# Shaping a nanobody against a pyridoxamine 5'-phosphate oxidase domain protein

The target is a pyridoxamine 5'-phosphate oxidase N-terminal domain-containing protein from the Terrabacteria group, possibly just one domain of it.

Target sequence: MNESELLELLGDARVATLATIRADGRVDLVPITFAFDDRVLVTAIDHKKKSTIELKRLDNIRQFPEVTLLVDHYDDQDWKQLWWVRVRGRAKVYESGKDYERALDILSDRYSQYREIRPKGPAIVIERTEVTGWKA

Starting nanobody: QVQLQESGGGLVQAGGSLRLSCAASGYTRILFVMGWYRQAPGKEREFVAAIKVDGRTEYADSVKGRFTISRDNAKNTVYLQMNSLKPEDTAVYYCAARGFNSGEFRYWGQGTQVTVSS

The two are predicted to dock like this:
């Protein structure tokens, strides 16, 4: 599958699993809501949910910015509808500025919730370096 | 924010040709799908053609073989070459676009008039 076909599968998804690398070399996996354009994938941290898990994600990225993201689709009634897409990239954390506002614009294009209440917490911007996937 | 501006409409004799253009401005993102709809007076807006960022195309049955859609991704610009025009093609033609995360066209132009005289 070419990149455009893989991005089309991602366009229907709302939740991905984000892998970040801990200081001890272990992997953390967390679900994220996300959006993307032709160059970046973005997710935001809710400023009201500054949990230890959310702060750890930011620490992991700041320490080791290479991340991996997976979206998969399971259909119990028809296994010919199975697919997954994996995105690898380099993440940066933004809290203000031009790149921050662009990330929020990308999220607002996808989610009415963010159009109504613009996020005020950090944004994670992932510059994609690889998109791979499989479809049955 | 994203603004679509159509151009190239006008009056043409039946059997003639026109080329419509639509440029997107206001935001630097590439639009995943760009396309054209049309609306004749007293009728519902109808699909004409669409093109994805990778060049895959779709056409309404009524225009297949006569119309060709193309795009320039660097300029976020879509084109509609309309050949063998018929009076039935007379309509306001609207440029439409959507990003990667939506199944619906979110951005629309103001339209350009195409009139085909017999």
């Amino acid at each position: 599958m070419n990149e455009s076909e893989l991005l089309e599968l991602l366009g229907d998804a709302r939740v991905a699993t984000l892998a970040t690398i801990r200081a001890d070399g272990r992997v953390d996996l967390v679900p994220i809501t996300f959006a993307f354009d032709d160059r970046v994938l973005v997710t935001a941290i809710d400023h009201k949910k500054k949990s230890t898990i959310e702060l750890k994600r930011l620490d992991n990225i700041r320490q080791f910015p290479e991340v991996t993201l997976l979206v998969d689709h399971y259909d119990d009634q028809d296994w010919k509808q199975l697919w997954w897409v994996r995105v690898r990239g380099r993440a940066k954390v933004y809290e203000s500025g031009k790149d921050y506002e662009r990330a929020l614009d990308i999220l607002s294009d996808r989610y009415s919730q963010y159009r109504e209440i613009r996020p005020k917490g950090p944004a994670i911007v992932i510059e994609r370096t690889e998109v791979t996937g499989w479809k049955a | 924010q994203v603004q679509l501006q159509e151009s190239g409409g006008g009056l043409v004799q039946a059997g003639g040709s026109l080329r419509l253009s639509c440029a997107a401005s206001g935001y630097t993102r590439i639009l995943f799908v760009m396309g054209w709809y049309r609306q004749a007076p007293g009728k519902e807006r109808e699909f004409v053609a669409a093109i994805k960022v990778d060049g895959r195309t779709e056409y309404a049955d009524s225009v297949k073989g006569r119309f060709t859609i193309s795009r320039d991704n660097a300029k976020n610009t879509v084109y509609l070459q309309m050949n063998s025009l018929k009076p039935e093609d007379t309509a306001v033609y609207y440029c439409a676009a959507r990003g990667f995360n939506s199944g619906e066209f979110r951005y629309w132009g103001q339209g350009t008039q195409v009139t085909v005289s017999s």

Numbering runs sequentially along each chain, without an antibody scheme. The target's site is largely acidic, spanning helical Ser4 to Asp12, strand residues Ala35 to Asp37, loop residue Asp38, and helical Ile106, Asp109 and Arg110. The nanobody meets it with all three binding loops, CDR1 to CDR3.

Every structure and outcome here is a computed prediction; none is measured. Each step alters the best design so far, called the reference.

## Step 1: F32Y and R106K

Problem: How does the nanobody fare with F32Y in CDR1 and R106K in CDR3?

Solution: It is inferior by the score, with no dependable pose. In the reference, Phe32 rests against target Glu8, while Arg106 makes a salt bridge and a hydrogen bond with target Asp109. Lysine keeps the charge but may not reproduce both bonds.

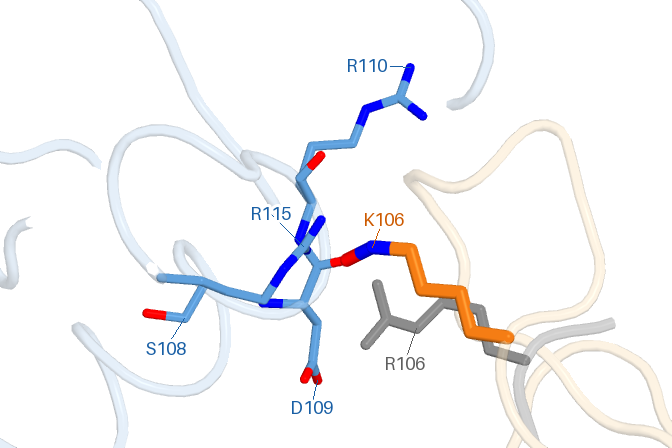
R106K near target Asp109 and Arg110, with the old side chain gray, the new one orange and target residues blue. Here and below, any dashes link polar atoms that lie close in one sampled model; some don't hold up in repeat predictions, and the text doesn't count them.

## Step 2: I30L and F100M

Problem: What follows from I30L in CDR1 and F100M in CDR3?

Solution: The score is about level, so the reference stays. Binder residue 30 trades target Asp38 for Ile106 and Asp109, and binder Tyr27 gains target Asp37, Arg102 and Ile106. Flexible, nonpolar Met100 keeps phenylalanine's contacts with target Leu7, Phe36, Asp37 and Asp38.

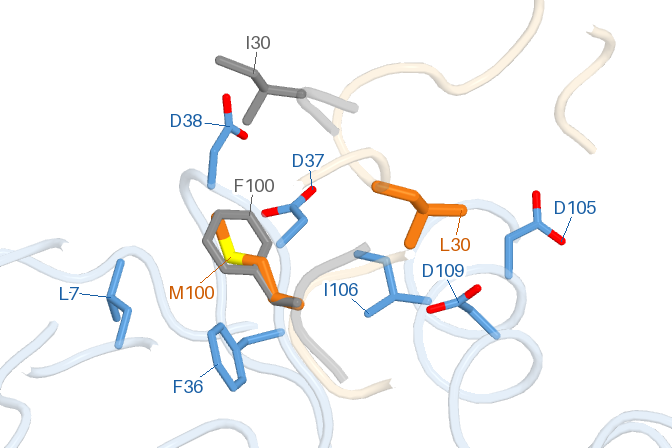
F100M and I30L among target Leu7, Phe36 and Ile106.

## Step 3: R56H and R106E

Problem: What about R56H in CDR2 with R106E?

Solution: By the score, this pair is inferior. Binder Arg56 and Arg106 form salt bridges with target Glu8 and Asp109, whereas the variant has no reliable placement. Glutamate might be repelled by Asp109.

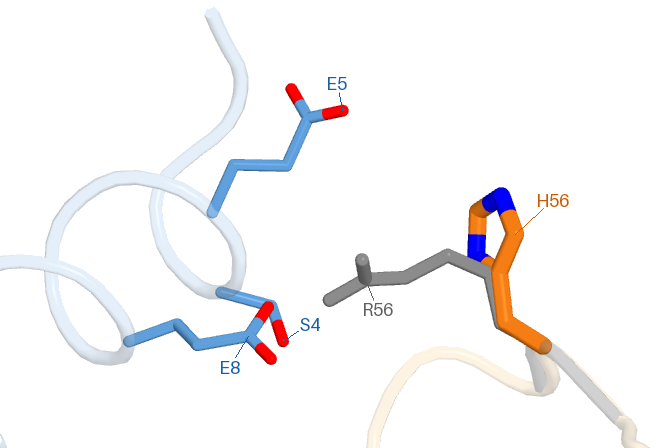
R56H, overlaid on the earlier pose, near target Ser4 and Glu8.

## Step 4: I30L and R56Q

Problem: What happens when I30L accompanies R56Q?

Solution: The design is far superior by the score and becomes the reference. Leu30 again leaves target Asp38 for Ile106 and Asp109, and Tyr27 gains the same partners as in step 2. Gln56 gives up the bridge to target Glu8 and only grazes Asn2 and Ser4, while binder Asn101 loses its packing against target Phe36. Leucine plausibly suits nonpolar Ile106, but neither change is tested alone.

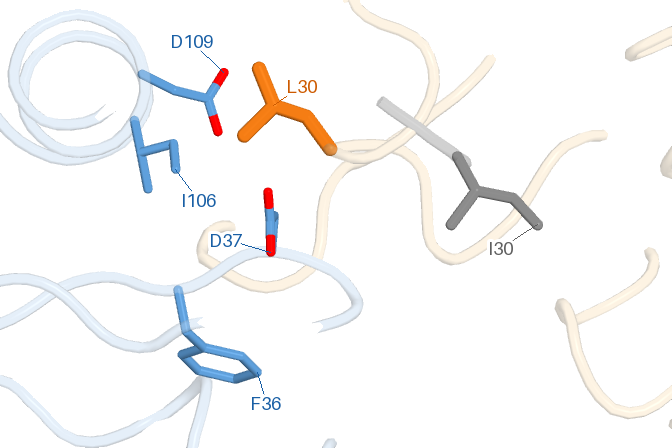
I30L near target Ile106 and Asp109, with the old binder overlaid on the new pose.

## Step 5: L30V and N101H

Problem: How do L30V and, in CDR3, N101H compare?

Solution: They are far inferior by the score, leaving the pose uncertain. Valine may be too short to reach target Ile106 as Leu30 does. Histidine may disturb Asn101's hydrogen bond to the backbone of target Phe36.

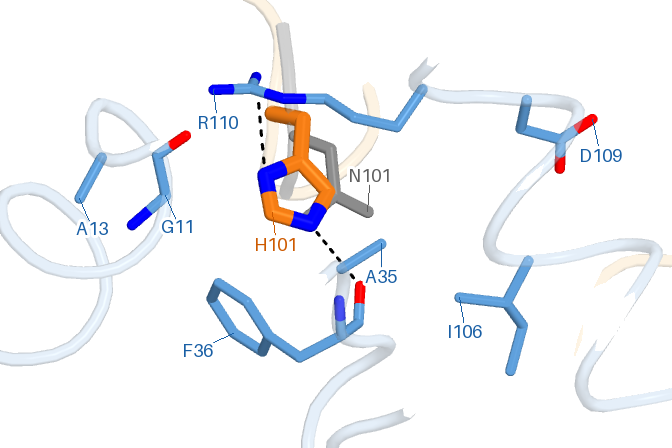
N101H near target Ala35, Phe36 and Arg110.

## Step 6: F100Y and R106A

Problem: Where do F100Y and R106A leave the design?

Solution: Far inferior by the score, and without a trustworthy pose. Tyrosine adds a polar hydroxyl where Phe100 lies against target Leu7 and Phe36, and alanine cannot replace Arg106's bridge to target Asp109.

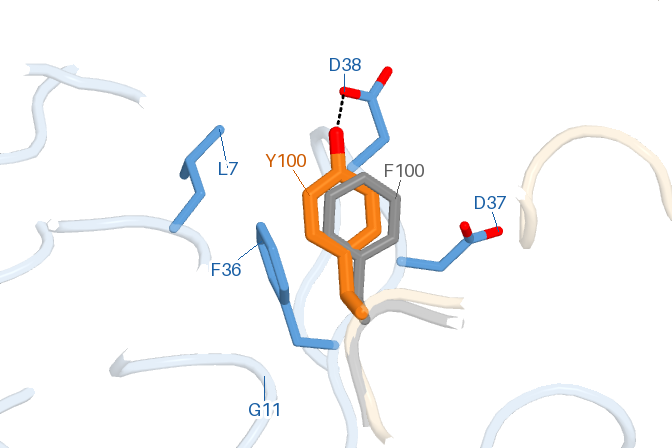
F100Y beside target Leu7 and Phe36.

## Step 7: L30S and R98K

Problem: What comes of L30S with R98K in CDR3?

Solution: The score rates it inferior. Lys98 preserves arginine's salt bridge with target Glu8. Ser30 hydrogen-bonds to target Asp38 but abandons Ile106 and Asp109, and Tyr27 loses its contacts. New polar links, from binder Arg29 to target Asp109 and binder Gln56 to target Ser4, apparently do not compensate.

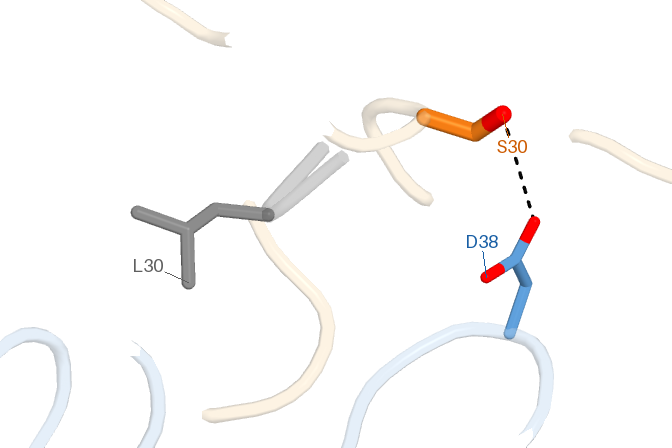
L30S near target Asp38, with the old binder overlaid on the new pose.

## Step 8: Y27D and R29P

Problem: How does CDR1 respond to Y27D and R29P?

Solution: The variant is far inferior by the score and cannot be placed reliably. Tyr27 hydrogen-bonds to target Asp37, which could repel an aspartate. Arg29 bridges target Asp37 and Asp38 and bonds backbone to backbone with Asp38; proline offers neither charge nor a backbone NH.

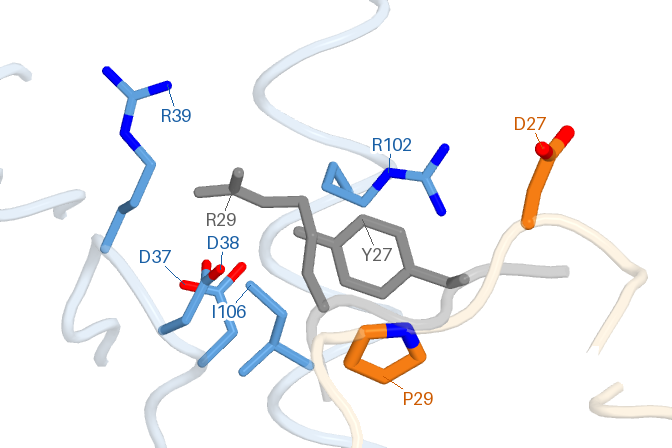
R29P and Y27D, overlaid on the earlier pose, near target Asp37 and Asp38.

## Step 9: F100Y and N101Y

Problem: What if CDR3 takes both F100Y and N101Y?

Solution: By the score, the result is far inferior. Phe100 and Asn101 both meet target Phe36, through packing and a backbone hydrogen bond respectively. Two tyrosines may crowd that spot, though no firm pose shows it.

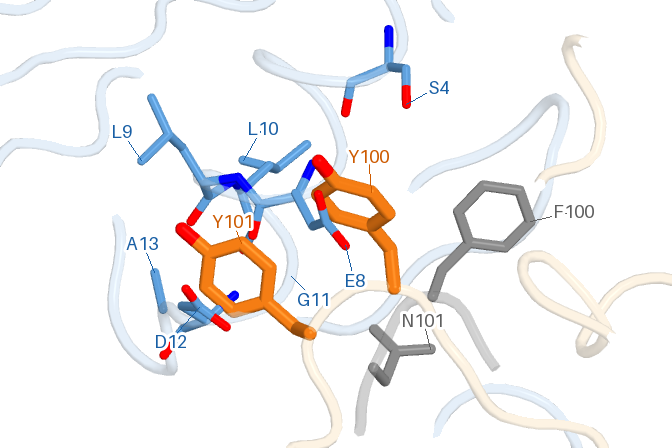
N101Y and F100Y, overlaid on the earlier pose, near target Glu8 and Gly11.

## Step 10: Y27D and R106Y

Problem: How does Y27D fare beside R106Y?

Solution: This design is far inferior by the score, its placement unresolved. It removes the ring that touches target Arg102 and Ile106 and the charge that pairs with target Asp109. A more negative binder probably suits this acidic surface poorly.

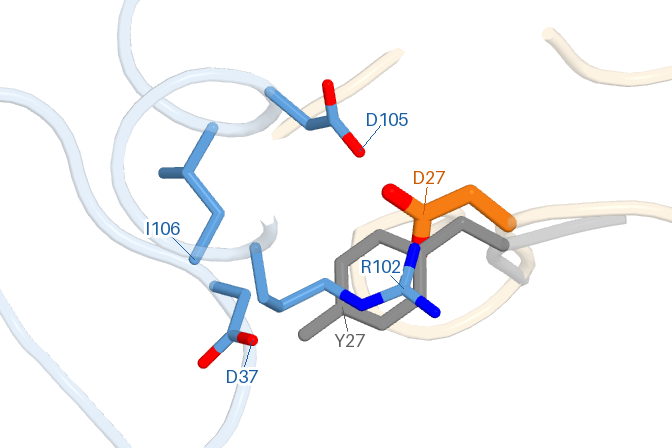
Y27D, overlaid on the earlier pose, near target Asp37, Arg102 and Ile106.

## Step 11: R29K and R98I

Problem: What do R29K and R98I bring?

Solution: They yield a far inferior design by the score, with no convincing pose. Lys29 retains the charge that meets target Asp37 and Asp38, but isoleucine cannot take over Arg98's bridge to target Glu8. Either change could be responsible.

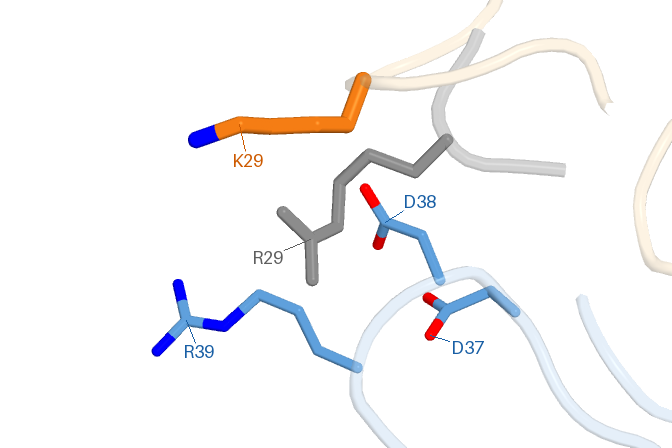
R29K, overlaid on the earlier pose, near target Asp37 to Arg39.

## Step 12: D54R and N101F

Problem: What results from D54R in CDR2 with N101F?

Solution: The score marks it far inferior, and the pose is unsettled. Asp54 hydrogen-bonds to target Ser4, and Asn101 to the backbone of target Phe36. Both replacements are bulkier, and phenylalanine's side chain cannot make such a bond.

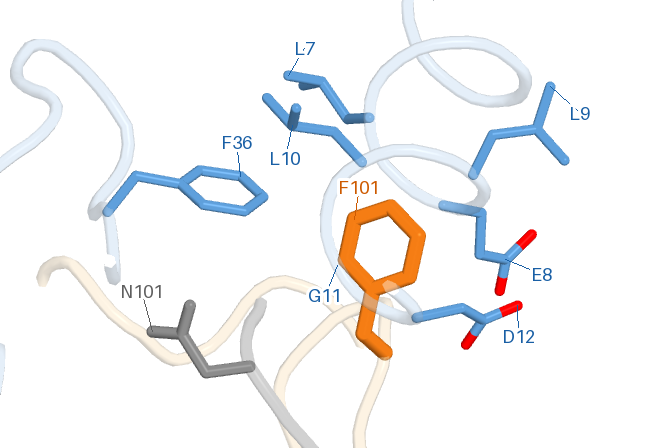
N101F, overlaid on the earlier pose, near target Leu7, Gly11 and Phe36.

## Step 13: R29W and R106S

Problem: How do R29W and R106S perform together?

Solution: Far inferior is the verdict by the score, and no clear pose emerges. Neutral side chains forfeit the salt bridges to target Asp37, Asp38 and Asp109, a likely cost.

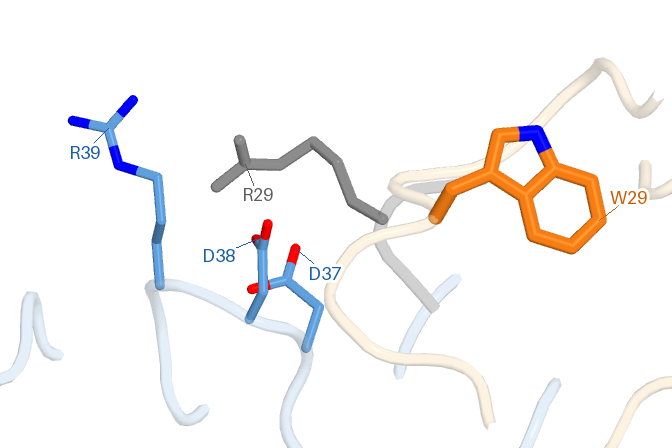
R29W, overlaid on the earlier pose, near target Asp37 and Asp38.

## Step 14: D54E and F100L

Problem: What is the effect of D54E with F100L?

Solution: The pair is far inferior by the score, with a doubtful pose. Glutamate's extra length may upset the bond to target Ser4, and leucine may cover target Leu7 and Phe36 less fully than phenylalanine or methionine.

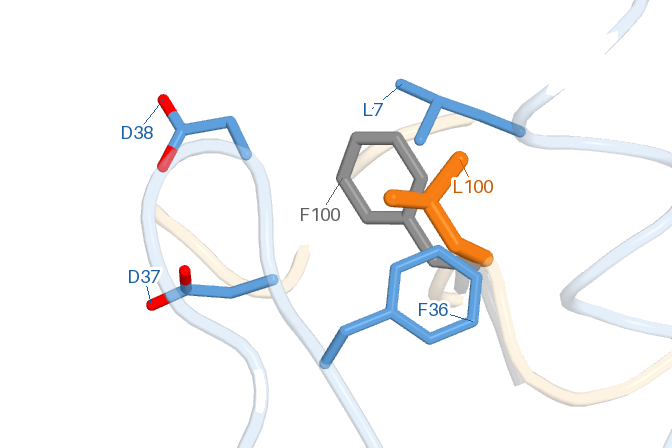
F100L beside target Leu7 and Phe36.

## Step 15: V33A and Q56T

Problem: What about V33A in CDR1 with Q56T?

Solution: This design is superior by the score and becomes the reference. Binder residue 33 has no steady target contact before or after, and Thr56 drops glutamine's faint touch on target Asn2 and Ser4. The contacts do not explain the gain.

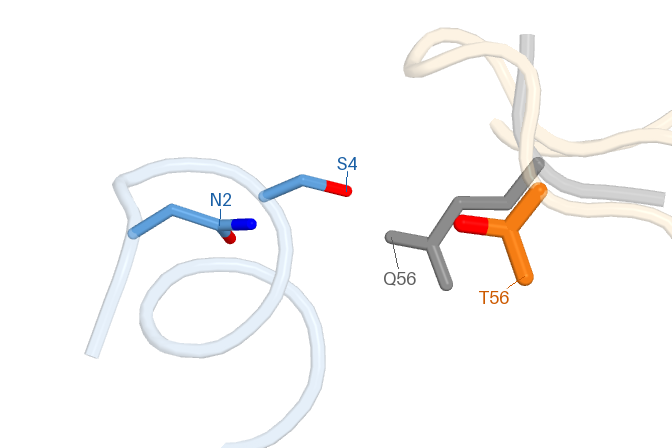
Q56T near target Asn2 and Ser4.

## Step 16: V53I and D54G

Problem: How does CDR2 respond to V53I and D54G?

Solution: By the score the variant is superior, and it becomes the reference. The pose shifts: where Val53 only brushes target Ser4, Ile53 lies against Leu7 and Glu8. Gly54 exchanges aspartate's bond to Ser4 for a backbone hydrogen bond to Glu8. Binder Lys52 gains a bridge to target Asp12 and binder Phe32 reaches target Gly11, while Tyr27 releases target Asp37 and Arg102. Added nonpolar surface and a smaller neighbour may together seat the loop against the helix.

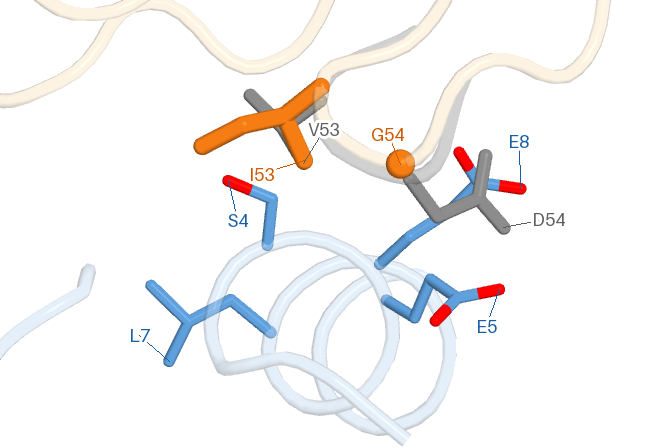
D54G and V53I near target Leu7 and Glu8, with the old binder overlaid on the new pose.

## Step 17: I53N and G54L

Problem: What follows from I53N and G54L?

Solution: The design is far inferior by the score. The pose moves again: Asn53 leaves target Leu7 and Glu8 and scarcely reaches Asp38, while Leu54 trades the Glu8 bond for contact with Glu3 and Ser4. Tyr27 regains its partners, but Lys52 loses target Asp12. Polarity at 53, bulk at 54, or both may unseat the loop.

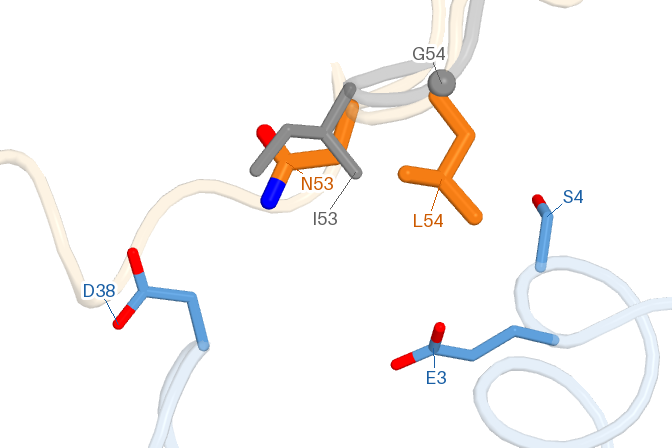
G54L and I53N near target Glu3, Ser4 and Asp38, with the old binder overlaid on the new pose.

## Step 18: I53S and F100P

Problem: Where do I53S and F100P lead?

Solution: The score finds them far inferior. Ser53 swaps packing on target Leu7 and Glu8 for a hydrogen bond to Ser4's backbone. Pro100 keeps target Phe36 but loses Leu7, Gly11 and Asp38. Binder Tyr27's new bond to Asp38 seems a poor return for uncovering Leu7.

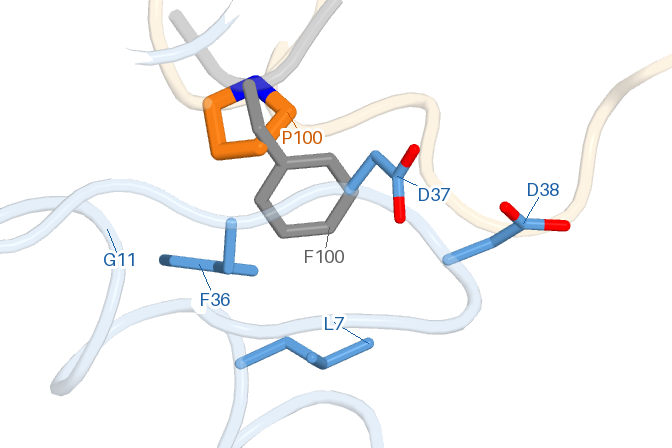
F100P near target Leu7, Gly11 and Phe36.

## The resulting design

The best design comes from step 16 and carries I30L, V33A, V53I, D54G and R56T. It is far superior to the start by the score, with a moderately confident predicted interface.

Final nanobody: QVQLQESGGGLVQAGGSLRLSCAASGYTRLLFAMGWYRQAPGKEREFVAAIKIGGTTEYADSVKGRFTISRDNAKNTVYLQMNSLKPEDTAVYYCAARGFNSGEFRYWGQGTQVTVSS

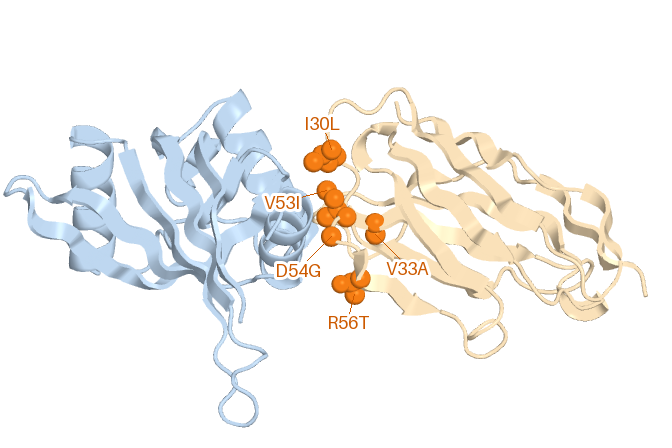
The final complex, target pale blue and binder pale orange, with side chains that differ from the start as orange spheres.

## What this target wants

The predictions favor nonpolar cover for target Leu7 and Phe36, supplied by binder Ile53 and Phe100, with Phe32 against target Glu8, Gly11 and Asp12. They favor small residues in CDR2, where Gly54, Gly55 and Thr56 all hydrogen-bond to target Glu8 through their backbones. Binder Asn101 bonds to the backbone of target Phe36, and framework Asn73 to target Ser4.

Positive side chains complete the modelled interface: binder Arg29, Lys52 and Arg106 pair with target Asp37, Asp12 and Asp109. Not every salt bridge is needed, since Arg56 is gone. Leu30 is retained, though it is not among the final contacts.

Because changes come in pairs, individual blame remains uncertain. Still, the predictions disfavor polar residues at binder position 53, larger ones at 54, rings at 101, aspartate at 27, tyrosine, leucine or proline at 100, and replacing Arg29 or Arg106.